Nanobody variants against a GYD family protein

The surface the binder covers is a helix and the neighbouring β-strands of a GYD family protein from Cupriavidus sp. USMAHM13. None of these binders has been made or assayed, so all structures and outcomes are computed.

Target sequence: MPTFIMLTRLNPDAVRSPSGLEQLEREAMKRVRQECPDVKWLNSYAVLGPCDYLDVFTASDIETAARVSTLIRTFGHAQTEIWTATEWDRFKEIVRTLPGPG

Starting nanobody, 126 residues: DVQLVESGGGLVQAGGSLRVSCAASGRTFNIGYMGWFRQAPGKEREFVAAISWSDGFTYYADSVKGRFTISRDSAKNTVYLQMNSLKPEDTAVYYCAASFPFPFSSPYDPDDYEYWGQGTQVTVSS

Predicted starting complex, target first:
């Protein structure tokens, strides 16, 4: 299954307290798991930079990844960005099948 | 893909000891929790113990505190549950689970666990 990286940035008014942050995250991820049960979650990071969260997951296709992203945007008062990613072992296989010079 | 395989279950006399293990494969686990849950016939699945991959901090249900010890071997992607002073009420199928990687995942809540093993039977006779 293809790998996706989702960058999430909370809207400035979405969270007013530390406990509110925890509640928002738990509610949003519960809804995503309910609506997108076939998504496999690999890693999650708090990123103290241009975004707030970085999540790594696999899904069957881009439409499923779009469903995840859209649920977050409409539920959690957040903005998202989706990157496609290829694991190194898979990428090496692709390179090895490319035609040589000539 | 990700698989959790429990082993070490069996029949033991009350007051005895048993060690169950859970080997994880399919990815390297370095964040979140590995947990043990148990389910007796006709009862709800209940939390037993959990360990944090990152710092090794441990969590126990009150009913097993002081008798059970959870530990990990990060190099082998394996967790262990040492069960001492076993009682008949400890009889259950014991499930290994790996949590979602999210920052606010609870070690106690089965809904925060992404992967589950098939279970291993532990039977404690009087």

Residues are numbered sequentially along each chain, not by an antibody scheme. Each variant is built on the baseline, the best design so far, and compared with it.

1. The first variant has isoleucine in place of Phe100 and arginine in place of Pro103, both in CDR3. The starting design cannot be placed reliably on the target, so the old residues have no contacts to assign. Carrying these edits, the binder is predicted to bind better, and it becomes the baseline. Ile100 rests against the target's Met29 and Trp41, while Arg103 lies along the target's Tyr53 and forms salt bridges with Glu25 and Asp55. A cation spanning helix and strand is a plausible anchor, though either edit could be responsible.

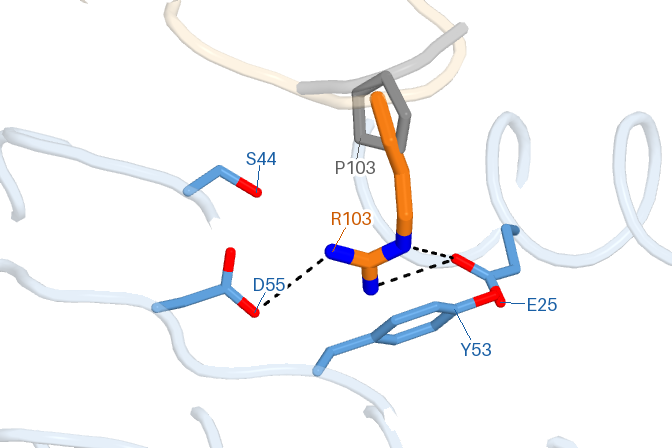
Arginine in place of Pro103 near the target's Glu25, Tyr53 and Asp55, with the old side chain gray, the new one orange and target residues blue. Throughout, dashed lines are the polar contacts of just the one model drawn; some don't hold up in repeat predictions, and the text doesn't count them.

2. Serine goes in place of Phe29 in CDR1, and leucine in place of Ile100. Phe29 touches the target's Leu42, and Ile100 its Met29 and Trp41. The model gives severely impaired binding, and the baseline stays. No dependable pose remains. Losing the aromatic ring or shifting the branch point at position 100 could each disturb nonpolar packing.

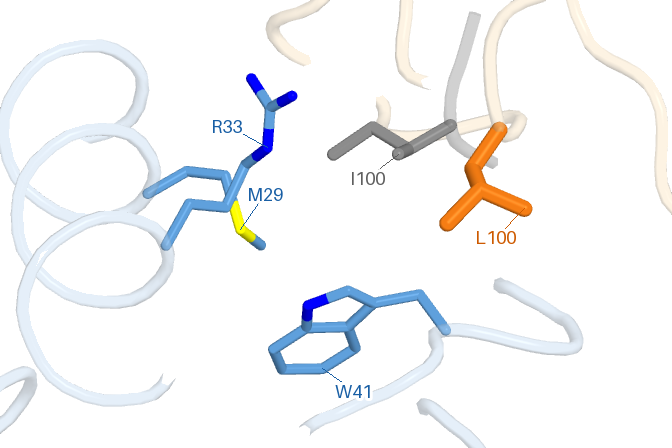
Leucine in place of Ile100, overlaid on the earlier pose, with the target's Met29, Arg33 and Trp41.

3. Two CDR3 acids change length, with glutamate in place of Asp111 and aspartate in place of Glu114. Asp111 makes a backbone hydrogen bond to the target's Arg33, and Glu114 pairs with both Arg33 and Lys40. This variant is a weaker predicted binder and is set aside. Glu111 keeps the hydrogen bond, but Asp114 reaches only Arg33. The binder's Asp112 gains a salt bridge to that arginine, while CDR1 loses the target's Ser44 and Ile100 loses Met29. The cost may lie in this wider rearrangement.

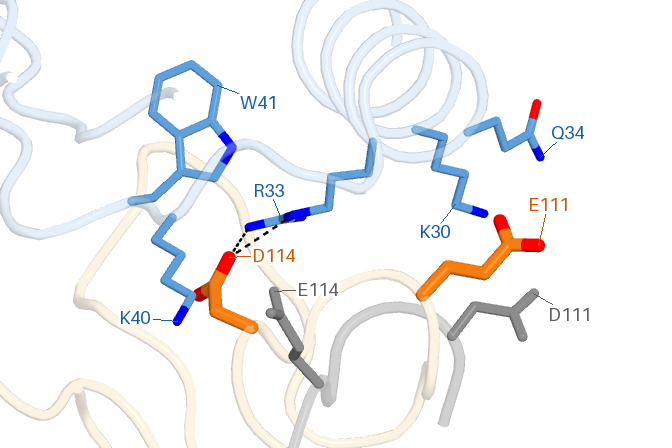
Glutamate in place of Asp111 and aspartate in place of Glu114, with the target's Lys30, Arg33 and Lys40.

4. Asparagine goes in place of both Asp112 and Tyr115 in CDR3. Asp112 forms a salt bridge with the target's Arg26, whereas Tyr115 only grazes Lys40. With these edits, the binder is expected to bind far worse, and neither is kept. Its position on the target becomes uncertain. The lost charge is an obvious suspect, but the tyrosine may also support the loop.

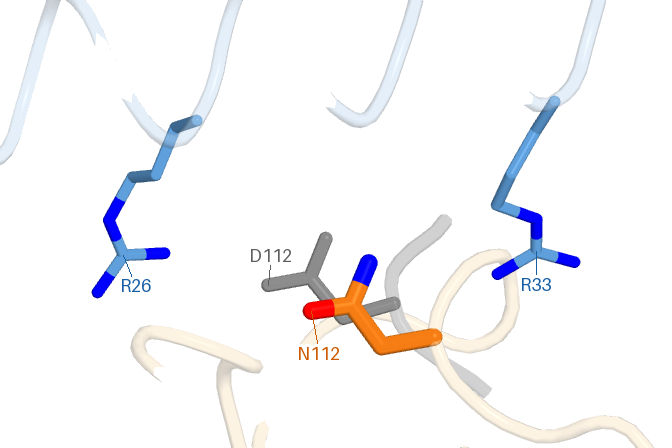
Asparagine in place of Asp112, with the target's Arg26 and Arg33.

5. Here we have glutamine in place of Ile100 and aspartate in place of Ser106. Ile100 sits against the target's Met29 and Trp41, and Ser106 just brushes Arg26. The computed result is greatly improved binding, making this the baseline. Gln100 still lies against Trp41 and now hydrogen-bonds to its backbone, while Asp106 settles against Arg26. The binder's Asn30 trades a hydrogen bond to the target's Ser44 backbone for one to that of Leu42, and Phe102 picks up Arg33. An amide suits exposed strand backbone and an acid suits an arginine, so both edits may contribute.

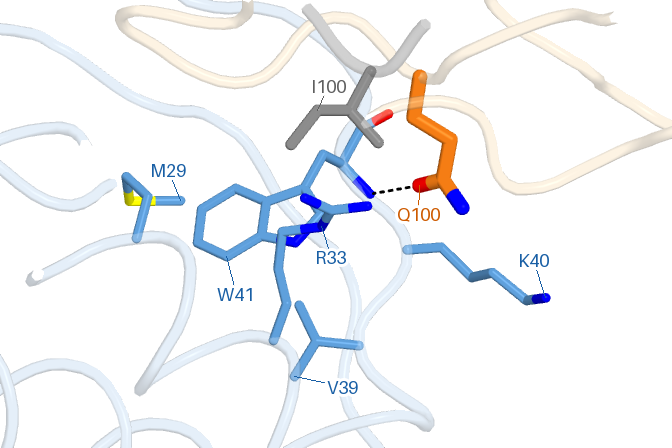
Glutamine in place of Ile100, with the target's Met29, Lys40 and Trp41.

6. The single edit is glutamate in place of Pro101, a CDR3 residue nestled against the target's Trp41, Leu42 and Asn43. The variant is predicted to be a much weaker binder and is dropped. The model finds no convincing placement. Proline probably both stiffens the loop and fits a largely nonpolar spot that accommodates a flexible, charged side chain poorly.

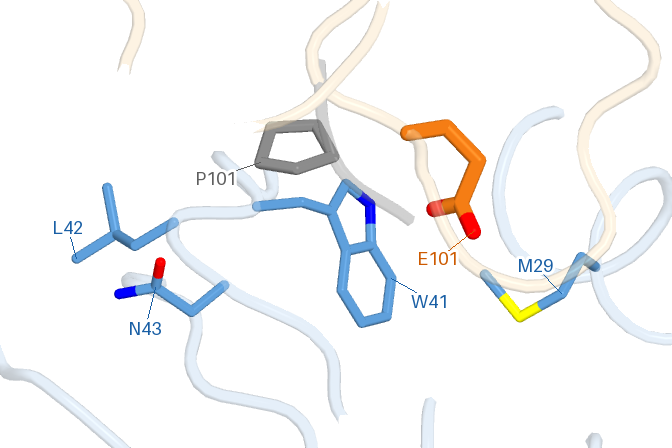
Glutamate in place of Pro101, overlaid on the earlier pose, with the target's Trp41, Leu42 and Asn43.

7. This variant has phenylalanine in place of Asn30 and tryptophan in place of Phe102. Asn30 touches the target's Leu42 and hydrogen-bonds to its backbone, and Phe102 lies among Met29, Arg33 and Trp41. So edited, the binder is modelled as binding worse, and the baseline holds. Phe30 keeps the Leu42 contact without the hydrogen bond. Trp102 adds the target's Val32, but the binder's Gln100 no longer rests on Trp41 and Arg103 no longer rests on Thr8. The extra bulk may unsettle its neighbours, or the missing hydrogen bond may matter more.

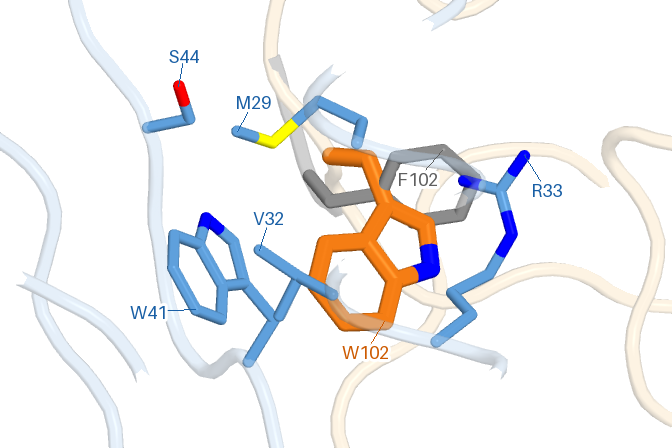
Tryptophan in place of Phe102, with the target's Met29, Val32, Arg33 and Trp41.

8. Tryptophan goes in place of Asn30, and glutamate in place of Asp109 in CDR3. Asn30 supplies the hydrogen bond to the target's Leu42, and Asp109 bridges Arg26 and Lys30 on the helix. The model indicates impaired binding, so neither edit is retained. Trp30 touches Leu42 without bonding to it, and Glu109 scarcely reaches Arg26, although the binder's Asp111 takes up Lys30. Both positions give up specific polar interactions, and either loss could explain the result.

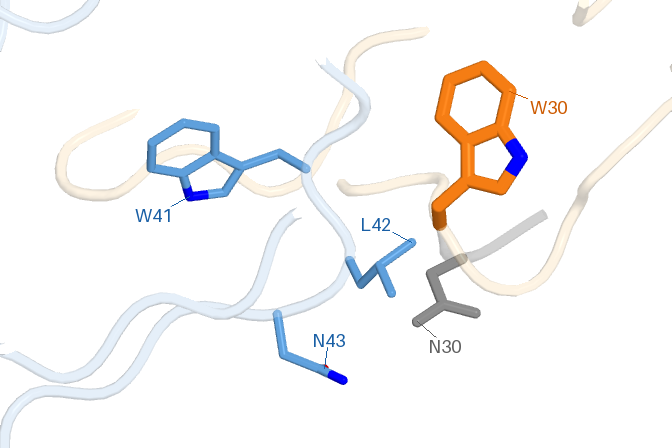
Tryptophan in place of Asn30, with the target's Trp41, Leu42 and Asn43.

9. Next is valine in place of Phe104. This CDR3 residue lies across the target's Glu22, Glu25 and Tyr53 and makes a backbone hydrogen bond to Arg26. The valine variant is a far weaker binder by prediction and is discarded. It has no well-defined pose. Valine is presumably too short to cover the same surface, and its β-branching may also alter the loop.

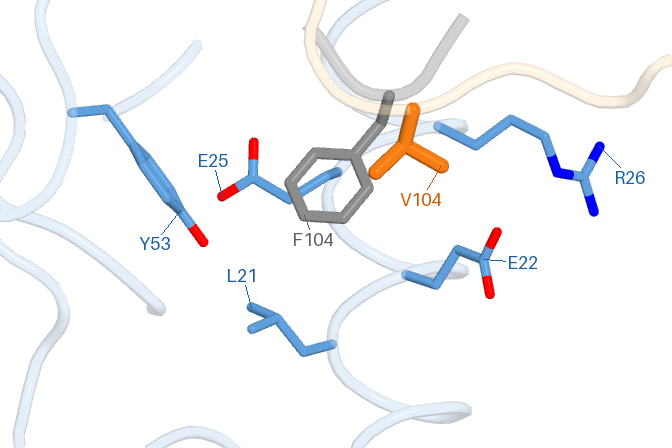
Valine in place of Phe104, with the target's Glu22, Glu25, Arg26 and Tyr53.

10. Glutamate in place of Asp109 is now tried alone, at the site of the salt bridges to the target's Arg26 and Lys30. Carrying it, the binder is predicted to bind worse, and aspartate stays. Glu109 touches Arg26 but makes neither salt bridge. Since the charge is unchanged, the extra methylene likely misplaces the carboxylate. This edit could also account for the loss in variant 8.

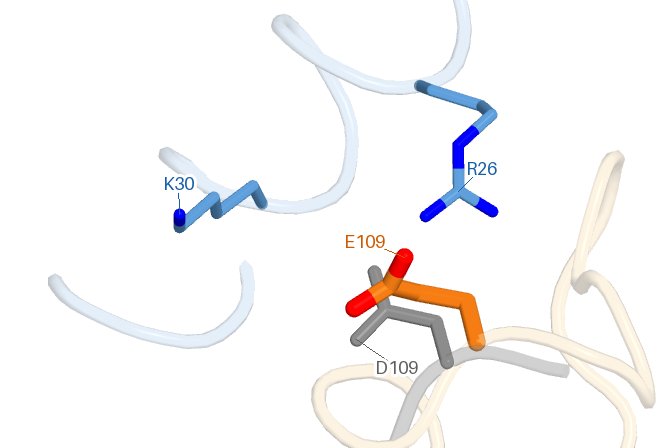
Glutamate in place of Asp109, with the target's Arg26 and Lys30.

11. Arginine goes in place of Ser52 in CDR2, and leucine in place of Gln100. Ser52 has no consistent contact with the target, while Gln100 lies against Trp41 and bonds to its backbone. The calculation points to greatly impaired binding, leaving the baseline unchanged. The complex is no longer modelled with confidence. Leucine's side chain cannot hydrogen-bond, and a bulky arginine could crowd the binder's loops. Both variants with Leu100 lose their pose, but each carries a second edit.

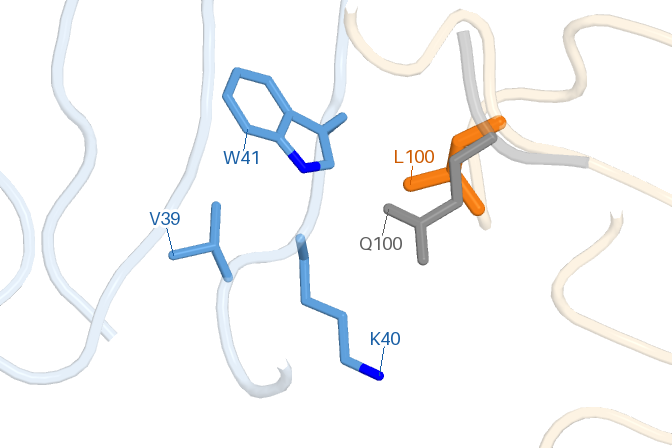
Leucine in place of Gln100, overlaid on the earlier pose, with the target's Val39, Lys40 and Trp41.

12. The edit is glutamine in place of Arg103. The arginine pairs with the target's Glu25 and Asp55, hydrogen-bonds to Thr8, and lies against Thr8, Met29 and Tyr53. This variant is expected to be a much weaker binder and is not kept. No reliable docking survives. Glutamine is polar but shorter and neutral, which suggests that the two acids need a positive charge at arginine's reach.

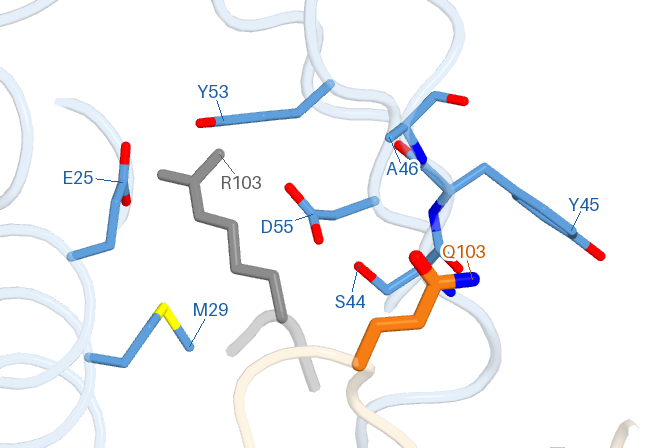
Glutamine in place of Arg103, overlaid on the earlier pose, with the target's Glu25, Tyr53 and Asp55.

13. This variant has threonine in place of Asp109 and aspartate in place of Tyr115. Asp109 holds the target's Arg26 and Lys30, and Tyr115 skims Lys40. With the pair, the binder is computed to bind far worse, and the baseline stands. Thr109 hardly meets Arg26, and Asp115 finds no stable partner. In CDR1, Asn30 lets go of the target's Leu42 as Ile31 moves against Leu42 and Asn43. The lost salt bridges are a likely cause, though the edits are not separated here.

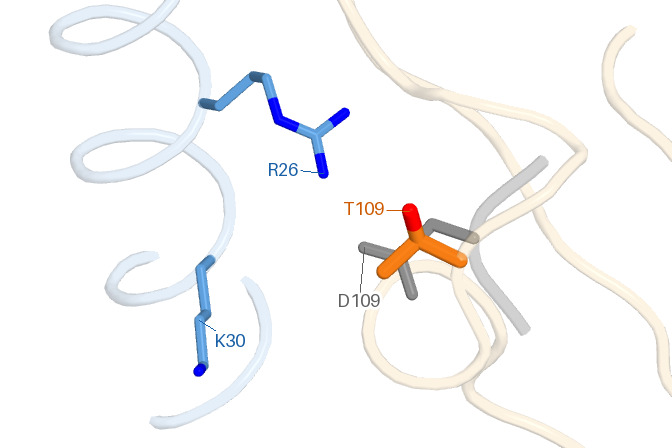
Threonine in place of Asp109, with the target's Arg26 and Lys30.

14. Threonine in place of Asp109 is then tried by itself, again replacing the partner of the target's Arg26 and Lys30. The model reports severely impaired binding, and the edit is dropped. Thr109 makes only a glancing contact with Arg26, so this edit suffices for a loss as large as the last. Threonine fares worse than glutamate, probably because glutamate at least keeps a negative charge near the basic patch.

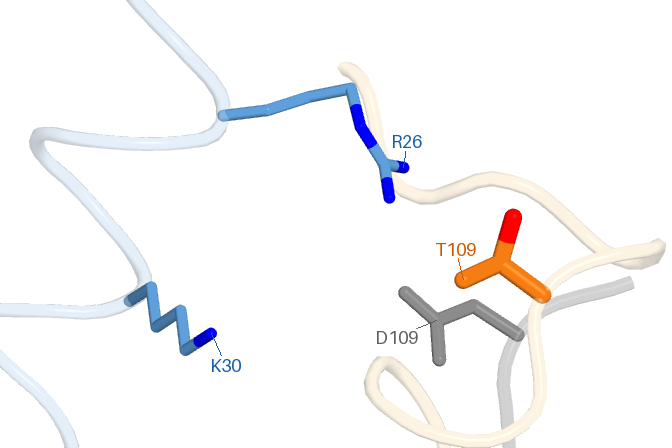
Threonine in place of Asp109 as a single edit, with the target's Arg26 and Lys30.

15. Aspartate goes in place of Glu114, which in this baseline makes only marginal contact with the target's Arg33. The variant is a stronger predicted binder and becomes the baseline. Asp114 forms a salt bridge with Arg33, and the binder's Asp106 gains one with Arg26, although Phe104 loses its backbone hydrogen bond there. The shorter acid seems better positioned. The loss in variant 3 may therefore have come from Glu111, or from the earlier baseline, in which Glu114 had two salt bridges.

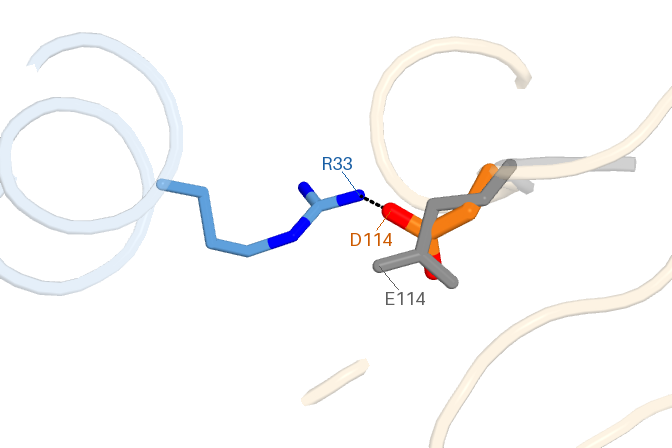
Aspartate in place of Glu114, with the target's Arg33.

16. Leucine goes in place of Arg103, which retains its network with the target's Thr8, Glu25, Met29, Tyr53 and Asp55 and now makes a backbone hydrogen bond to Ser44. Bearing leucine, the binder is predicted to bind far worse, so arginine stays. The pose becomes indeterminate. Neither a neutral polar nor a nonpolar side chain substitutes here, which again points to charge and reach.

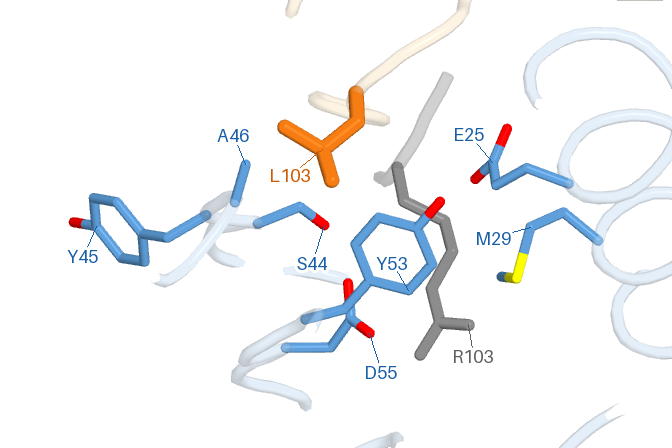
Leucine in place of Arg103, overlaid on the earlier pose, with the target's Glu25, Met29, Tyr53 and Asp55.

17. Valine goes in place of Pro101, and proline in place of Phe102. Pro101 touches the target's Trp41, Leu42 and Asn43, and Phe102 its Met29, Arg33 and Trp41. The modelled outcome is greatly impaired binding, and the baseline is kept. Val101 contacts Arg33 instead of the strand, and Pro102 keeps only Met29 and Trp41. The binder's Asn30 and Gln100 both lose their hydrogen bonds to the target's backbone. Moving the proline probably reshapes the loop and disturbs its fit along the strand.

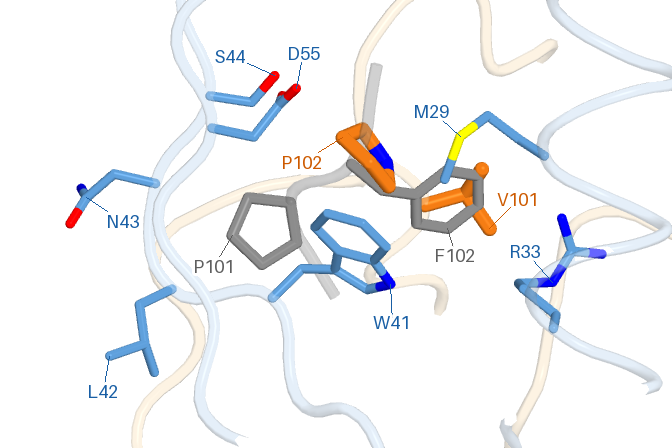
Valine in place of Pro101 and proline in place of Phe102, with the target's Met29, Arg33, Trp41, Leu42 and Asn43.

The best design overall is variant 15, which differs from the start by Gln100, Arg103, Asp106 and Asp114. It has a confidently modelled interface and is predicted to bind far better than the starting nanobody.

Final sequence: DVQLVESGGGLVQAGGSLRVSCAASGRTFNIGYMGWFRQAPGKEREFVAAISWSDGFTYYADSVKGRFTISRDSAKNTVYLQMNSLKPEDTAVYYCAASQPFRFSDPYDPDDYDYWGQGTQVTVSS

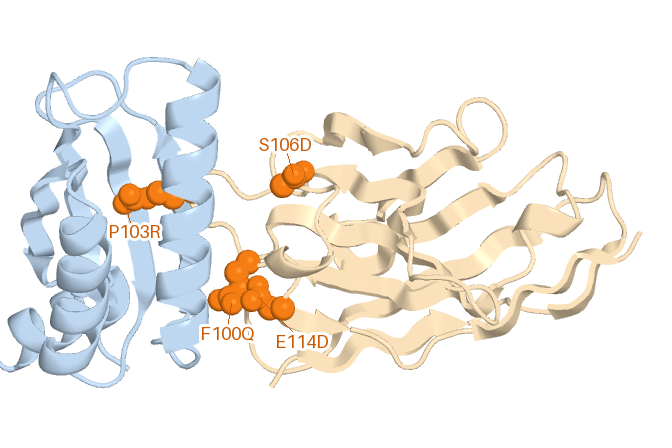
The final complex, with the target pale blue, the binder pale orange and the side chains that differ from the start as orange spheres.

For this target, the predictions favor an interface carried mainly by CDR3. At its centre, the binder's Arg103 reaches the target's Glu25 and Asp55, with Phe104 covering Glu22, Glu25 and Tyr53. The binder's Pro101 fits against the strand, and Phe102 lies among the target's Met29, Arg33 and Trp41. Amides at binder positions 30 and 100 hydrogen-bond to the backbone of the target's Leu42 and Trp41, though neither is tested alone.

Along the basic face of the helix, the predictions favor short acids: the binder's Asp106 for the target's Arg26, Asp109 for Arg26 and Lys30, and Asp112 and Asp114 for Arg33. The clearest things to avoid are neutralizing position 103, shrinking 104, putting an acid at 101, and lengthening or neutralizing 109. Paired edits also caution, less firmly, against aromatics at 30, leucine at 100, tryptophan at 102 and shifting the proline along the loop.